# Changes to a nanobody against a Burkholderia multivorans transcriptional regulator

The target is a transcriptional regulator from Burkholderia multivorans, possibly a single domain of it.

Target sequence: MDILTYLSIRNTPQADFAKALGVSQGLVCQWIKKRRPVAADRCVSIERVTGGAVGRRDLRPDDWHLIWPELAEPAKEGA

Starting nanobody, numbered sequentially like the target: EVQLVESGGGLVQPGGSLRLSCTASGMISRDNVMGWYRQAPGNQRELAATITRGGTPYYADSVKGRFTISRDKNTVYLQMNSLKPEDTAVYYCHLVLLSDDDQLVNYWGQGTQVTVSS

Here is the predicted structure of the unmutated complex.
Amino acid sequence: MDILTYLSIRNTPQADFAKALGVSQGLVCQWIKKRRPVAADRCVSIERVTGGAVGRRDLRPDDWHLIWPELAEPAKEGA
Amino acid sequence: EVQLVESGGGLVQPGGSLRLSCTASGMISRDNVMGWYRQAPGNQRELAATITRGGTPYYADSVKGRFTISRDKNTVYLQMNSLKPEDTAVYYCHLVLLSDDDQLVNYWGQGTQVTVSS
């Protein structure tokens, strides 16, 4: 799900979300407004903080395949 | 100023279908999420479904496979199939967006009663 849907469903204030990520509320607002792409390291942090509810593919829908090509393949086994 | 106008509720038998609709007035060009929440007597309001402006749906586990949310601009629809008595509730249209002051703003409809009873 996207950030706006997540905050709405969880009834989470923007300030609390920003604090959990160590970023400003302004940056969270820029992400919600889609005025800048979420940086790749921030995508990983958001995925972790949301327990996977907001994933890297959700945050980078146009280019996740270029950043994390391994996500396009079936789960890789250790063998 | 945004107003949400709901319709489509009513009384149906178990296994029946209903289609809810909701229109947001006061046109919004920003990105937003619309959806439906429901509240049975004595319970807290709970999510049923959401849909982004781009058309990406999300469903509560209790309604997956039975409810379908769809959207045409500022009108959101909820097709409810295979209705069960536990679906009986007041269904509220919901809209969330960022205001000009960068605050999350929630809008709620008046609610429409859905009753599933034999």

All structures and binding outcomes described here are computed predictions rather than measurements.

## L104->P

The L104->P variant's predicted affinity is far lower than that of the starting design, which remains the current lead. In CDR3, L104 rests against target L7 and Q14, and its backbone hydrogen bonds to Q14. With proline, no reliable complex emerges. Proline restricts the backbone and lacks an amide hydrogen, so it may distort this part of the loop.

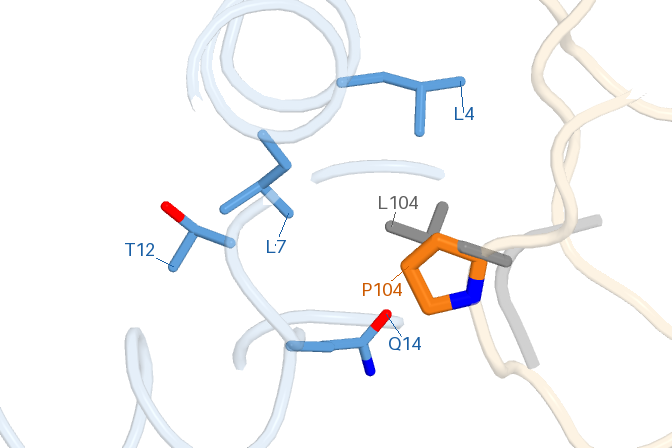
L104->P beside target L4, L7 and Q14, with the old side chain gray, the new one orange and target residues blue. Here and below, any dashes link polar atoms that lie close in one sampled model; only those that persist from model to model count as bonds in the text.

## D31->Y

With D31->Y in place, the target is predicted to be engaged better, and this variant becomes the current lead. The CDR1 aspartate forms a salt bridge with target K34 but also lies near the like charge of target D2. Tyrosine gives up both and leans on target K33. Relief of repulsion, together with a ring against the lysine's hydrocarbon stem, plausibly outweighs the lost bridge.

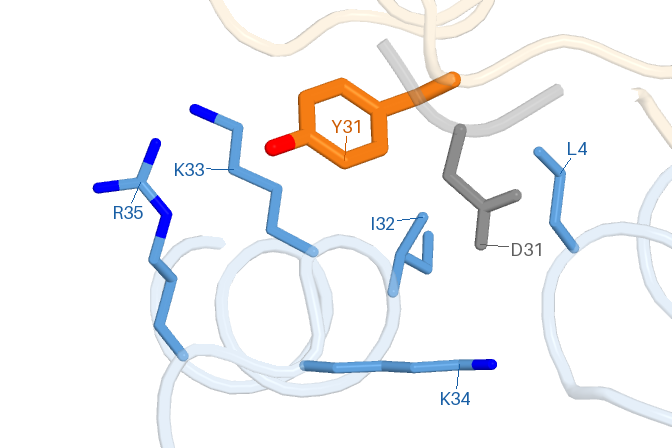
D31->Y with target I32, K33 and K34.

## N32->A

For N32->A, the computed verdict is worse binding, and the change is dropped. Asparagine and alanine at this CDR1 position both merely graze target L4, while binder Y58 gains contact with target T5. These contacts do not explain the decline; asparagine may help to shape the loop.

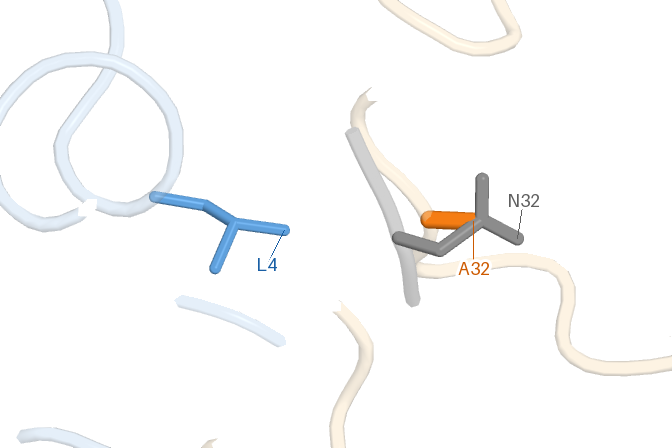
N32->A near target L4.

## Q103->E

For the Q103->E variant, the predicted strength of binding stays about the same, and the current lead is retained. The CDR3 glutamine only brushes target Q14 and Q25, and glutamate brushes Q14 alone. So peripheral a position appears to tolerate a negative charge without profiting from it.

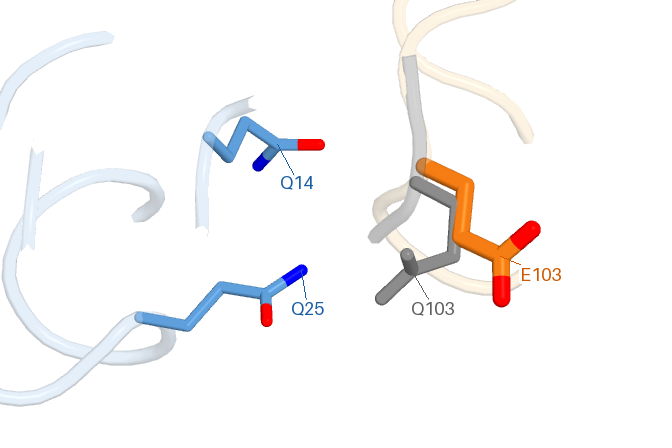
Q103->E with target Q14 and Q25.

## Y58->F/Q103->F/L104->N

Relative to the current lead, Y58->F/Q103->F/L104->N is predicted to disfavor complex formation, and it is set aside. In CDR2, F58 preserves the tyrosine's contacts with target M1 and I9, while F103 settles against target Q25. N104 keeps the leucine's contact and backbone hydrogen bond with target Q14 but no longer reaches target L7. Losing this hydrophobic contact is a plausible cost, although no change is isolated.

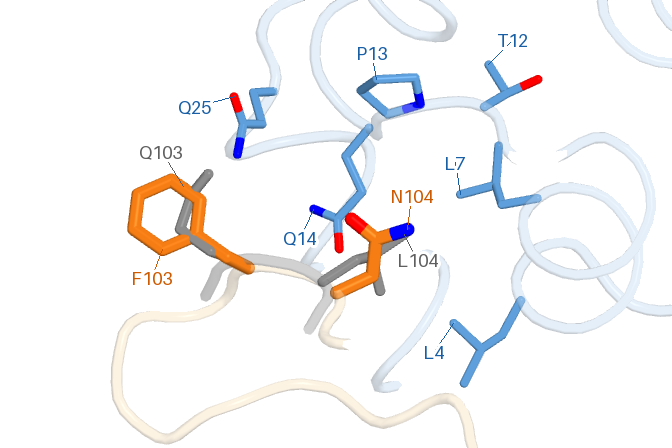
L104->N and Q103->F with target L7, Q14 and Q25.

## Y31->L

The Y31->L variant is expected to bind worse, so tyrosine stays. Both side chains lie against target K33, leaving no obvious difference in contacts. Hydrophobicity alone seems insufficient here, and a flat aromatic ring may suit the lysine better than a branched aliphatic group.

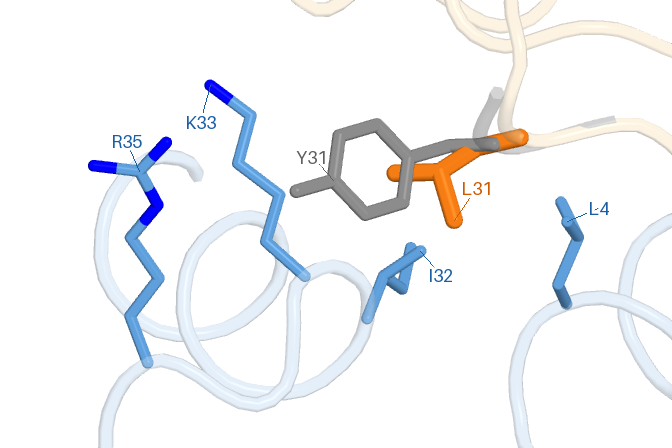
Y31->L with target I32 and K33.

## Y31->E/T50->V/D102->V

The modelled affinity of Y31->E/T50->V/D102->V is lower than that of the current lead, which stands. E31 trades target K33 for contact with I32 and a salt bridge to K34. In CDR2, V50 meets target I9 more fully than threonine does. In CDR3, V102 retains the backbone hydrogen bond to target Q14 but loses the aspartate's contact with C29 and salt bridge to K33.

Binder D101 now forms salt bridges with target K33 and R35, yet the new charge pairs evidently do not compensate. The loss of Y31, of D102 or of both could be responsible.

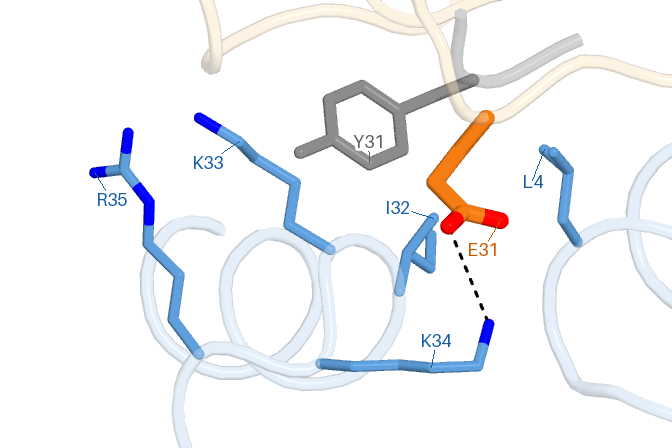
Y31->E with target I32, K33 and K34.

## V96->F

With V96->F in place, the modelled engagement of the target is better, making this the current lead. In the preceding lead, this CDR3 valine reaches only target S8, whereas phenylalanine spans L4, L7 and S8 on the same helix. Binder L98 also gains contact with target C29, although binder L104 loses its backbone hydrogen bond to Q14. Fuller coverage of the helix's exposed leucines probably accounts for the gain.

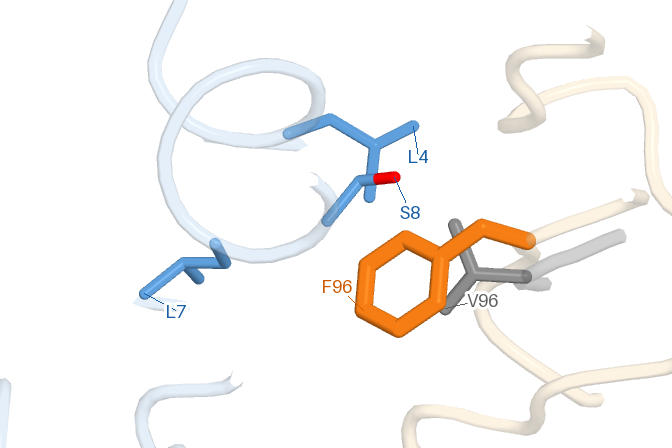
V96->F against target L4, L7 and S8.

## T52->N

For T52->N, the prediction is no appreciable difference, and the current lead is unchanged. The CDR2 threonine skims target D2 and T5, while asparagine hydrogen bonds to D2. Binder V33 gains contact with target S8 as binder T50 loses its hold on I9. These shifts may cancel, and an exposed hydrogen bond often gains little over bonding to water.

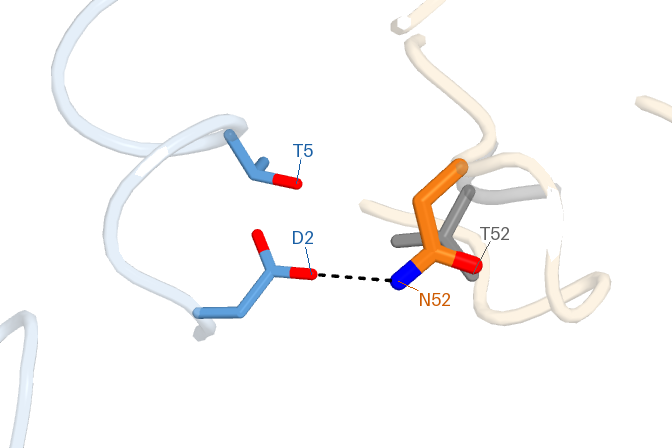
T52->N with target D2 and T5.

## T52->S/Y58->W/F96->Y

For the T52->S/Y58->W/F96->Y variant, the computed strength of binding shrinks, and none of the changes is kept. S52 only grazes target T5, and W58 retains target I9 but loses M1. Y96 covers target L4, L7 and S8 as phenylalanine does.

Binder V33 gains contact with target S8, but framework Y37 loses its hydrogen bond to the S8 backbone, and binder L98 parts from target C29. The added hydroxyl at 96 may fit poorly among the leucines, though its effect cannot be separated from the other changes.

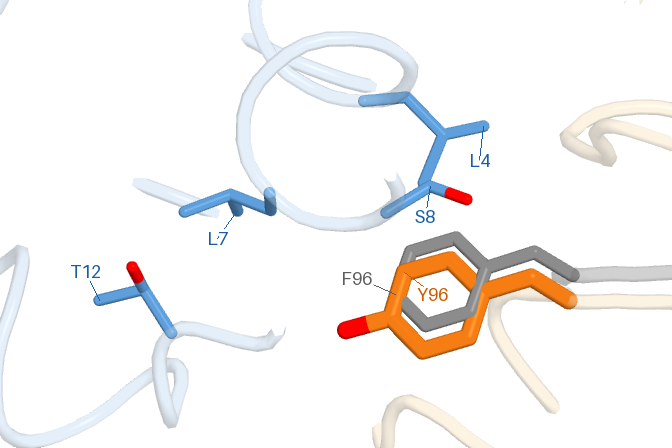
F96->Y with target L4, L7 and S8.

## T52->N/L98->H/S99->D

Relative to the current lead, T52->N/L98->H/S99->D is predicted to favor complex formation, and all three changes are carried forward. N52 again hydrogen bonds to target D2. In CDR3, H98 keeps the leucine's contacts with target C29, I32 and K33 and adds a hydrogen bond to Q14. Neither serine nor aspartate at 99 makes lasting contact.

Elsewhere, binder Y31 extends to target K34 and binder L104 to L4, while the Y37 hydrogen bond and the T50 contact with target I9 disappear. Since T52->N alone is neutral, histidine's combination of packing and hydrogen bonding is an attractive explanation, but an indirect effect of D99 or a joint effect remains possible.

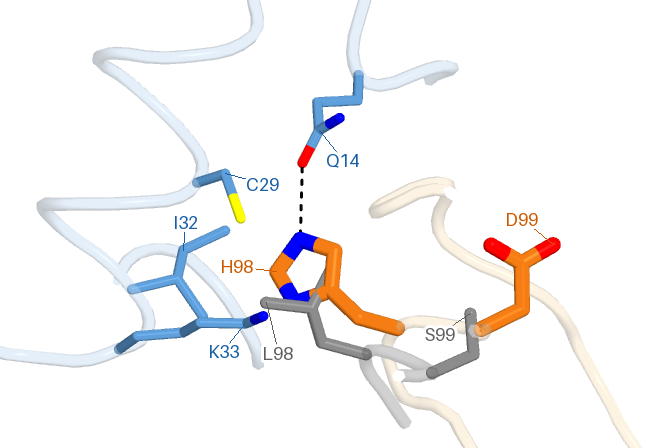
L98->H and S99->D with target Q14, C29, I32 and K33.

## Y31->N/N52->D/H98->L

The Y31->N/N52->D/H98->L variant is expected to bind far worse and is discarded. N31 touches target I32 in place of K33 and K34. D52 replaces the hydrogen bond to target D2 with an encounter between like charges, and L98 keeps its nonpolar contacts but cannot hydrogen bond to target Q14. Binder T50 regains target I9, while binder L104 loses L4. Each change has a plausible cost, and their shares are unresolved.

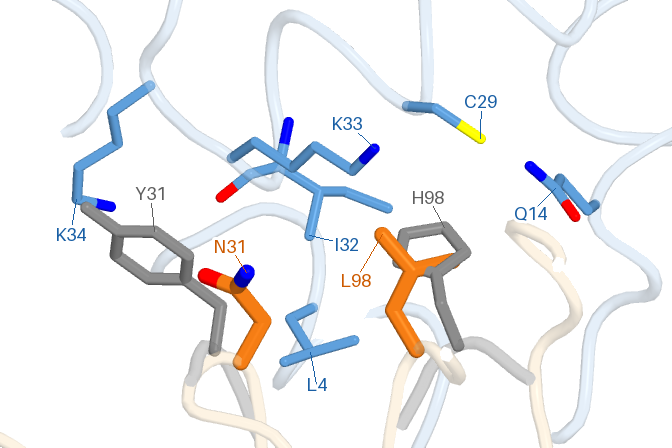
H98->L and Y31->N with target Q14, C29, I32, K33 and K34.

## N32->I

The N32->I variant's predicted affinity is far lower than that of the current lead, so asparagine stays. N32 has only marginal contact with target L4, yet isoleucine leaves the complex without a dependable structure. Given that alanine also fares worse, the asparagine may support the conformation of CDR1 in a way that neither nonpolar replacement can.

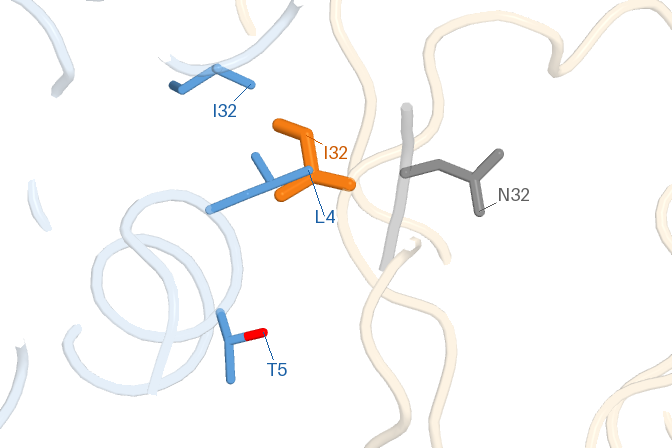
N32->I laid onto the earlier design's pose, with target L4, T5 and I32.

## T50->W/N52->K/H98->S

With T50->W/N52->K/H98->S in place, the target is predicted to be engaged far worse, and the current lead holds. In that lead, T50 lightly touches target T5 and I9, N52 bonds to D2, and H98 bonds to Q14 while meeting C29, I32 and K33. The variant has no trustworthy placement, so explanations are tentative. Tryptophan may crowd the helix and serine may leave a gap, while any attraction between K52 and target D2 fails to rescue the complex.

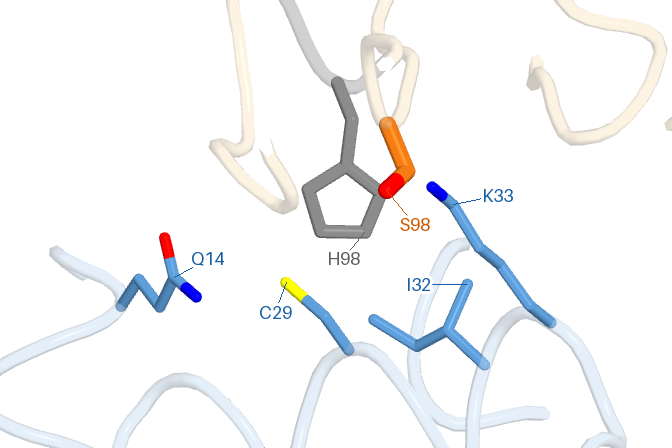
H98->S with target Q14, C29, I32 and K33.

## Q103->E in the later background

For Q103->E, the computed verdict is again little difference, and glutamine is kept. In the current lead, Q103 hydrogen bonds to target Q25, whereas glutamate has no persistent target contact. That bond therefore appears to contribute little.

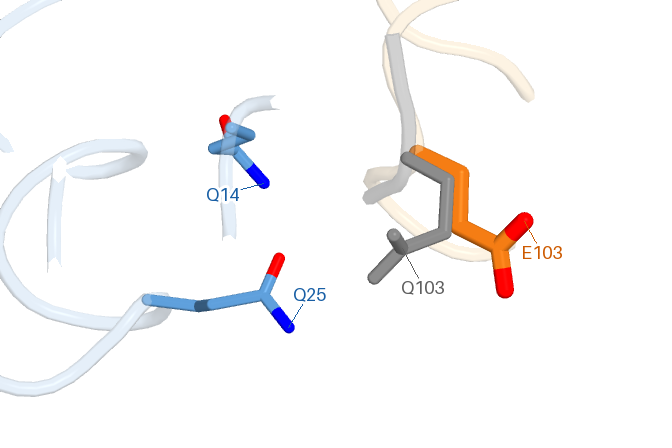
Q103->E with target Q14 and Q25.

## Y58->N

For the Y58->N variant, the predicted strength of binding is about unchanged, and the current lead remains. Tyrosine lies against target M1 and I9, which the smaller asparagine only skims. The ring seems dispensable in this background, showing that a visible contact need not carry much weight.

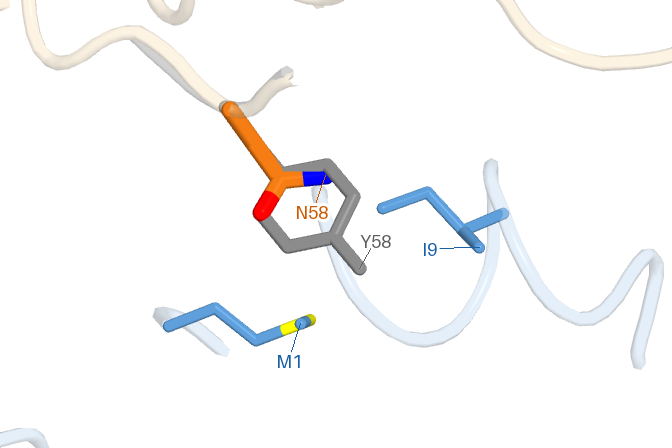
Y58->N with target M1 and I9.

## The final design and the target's preferences

The best design overall carries D31->Y/T52->N/V96->F/L98->H/S99->D. Its modelled interface is confident, and it is predicted to bind far better than the starting nanobody.

Final sequence: EVQLVESGGGLVQPGGSLRLSCTASGMISRYNVMGWYRQAPGNQRELAATINRGGTPYYADSVKGRFTISRDKNTVYLQMNSLKPEDTAVYYCHLFLHDDDDQLVNYWGQGTQVTVSS

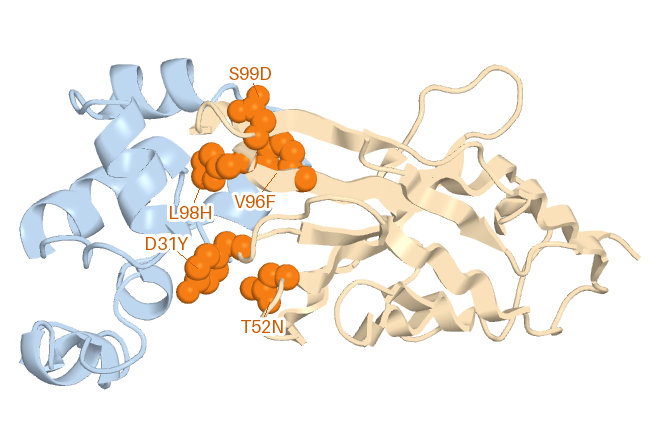
The whole final complex, with the target pale blue, the binder pale orange and side chains that differ from the start as orange spheres.

The predictions favor nonpolar coverage of the target helix bearing L4, L7, S8 and I9. Phenylalanine at binder position 96 is the best-supported choice, accompanied by L104 and by V33 and framework L47, which are never varied. Toward target K33 and K34, they favor an aromatic side chain at binder position 31, where tyrosine outperforms both aspartate and leucine.

Around target Q14, C29, I32 and K33, the favored design combines packing with polar bonds through H98 and the acidic D102, though neither is tested alone. A neutral hydrogen-bonding residue at 52 is compatible with target D2 but brings no gain by itself. Positions 58 and 103 appear tolerant of the single changes tried.

The predictions argue against proline at 104 and against nonpolar replacements for N32, despite its scant contact with the target. Less certainly, they disfavor acidic side chains near target D2, great bulk at 50 and a small residue at 98.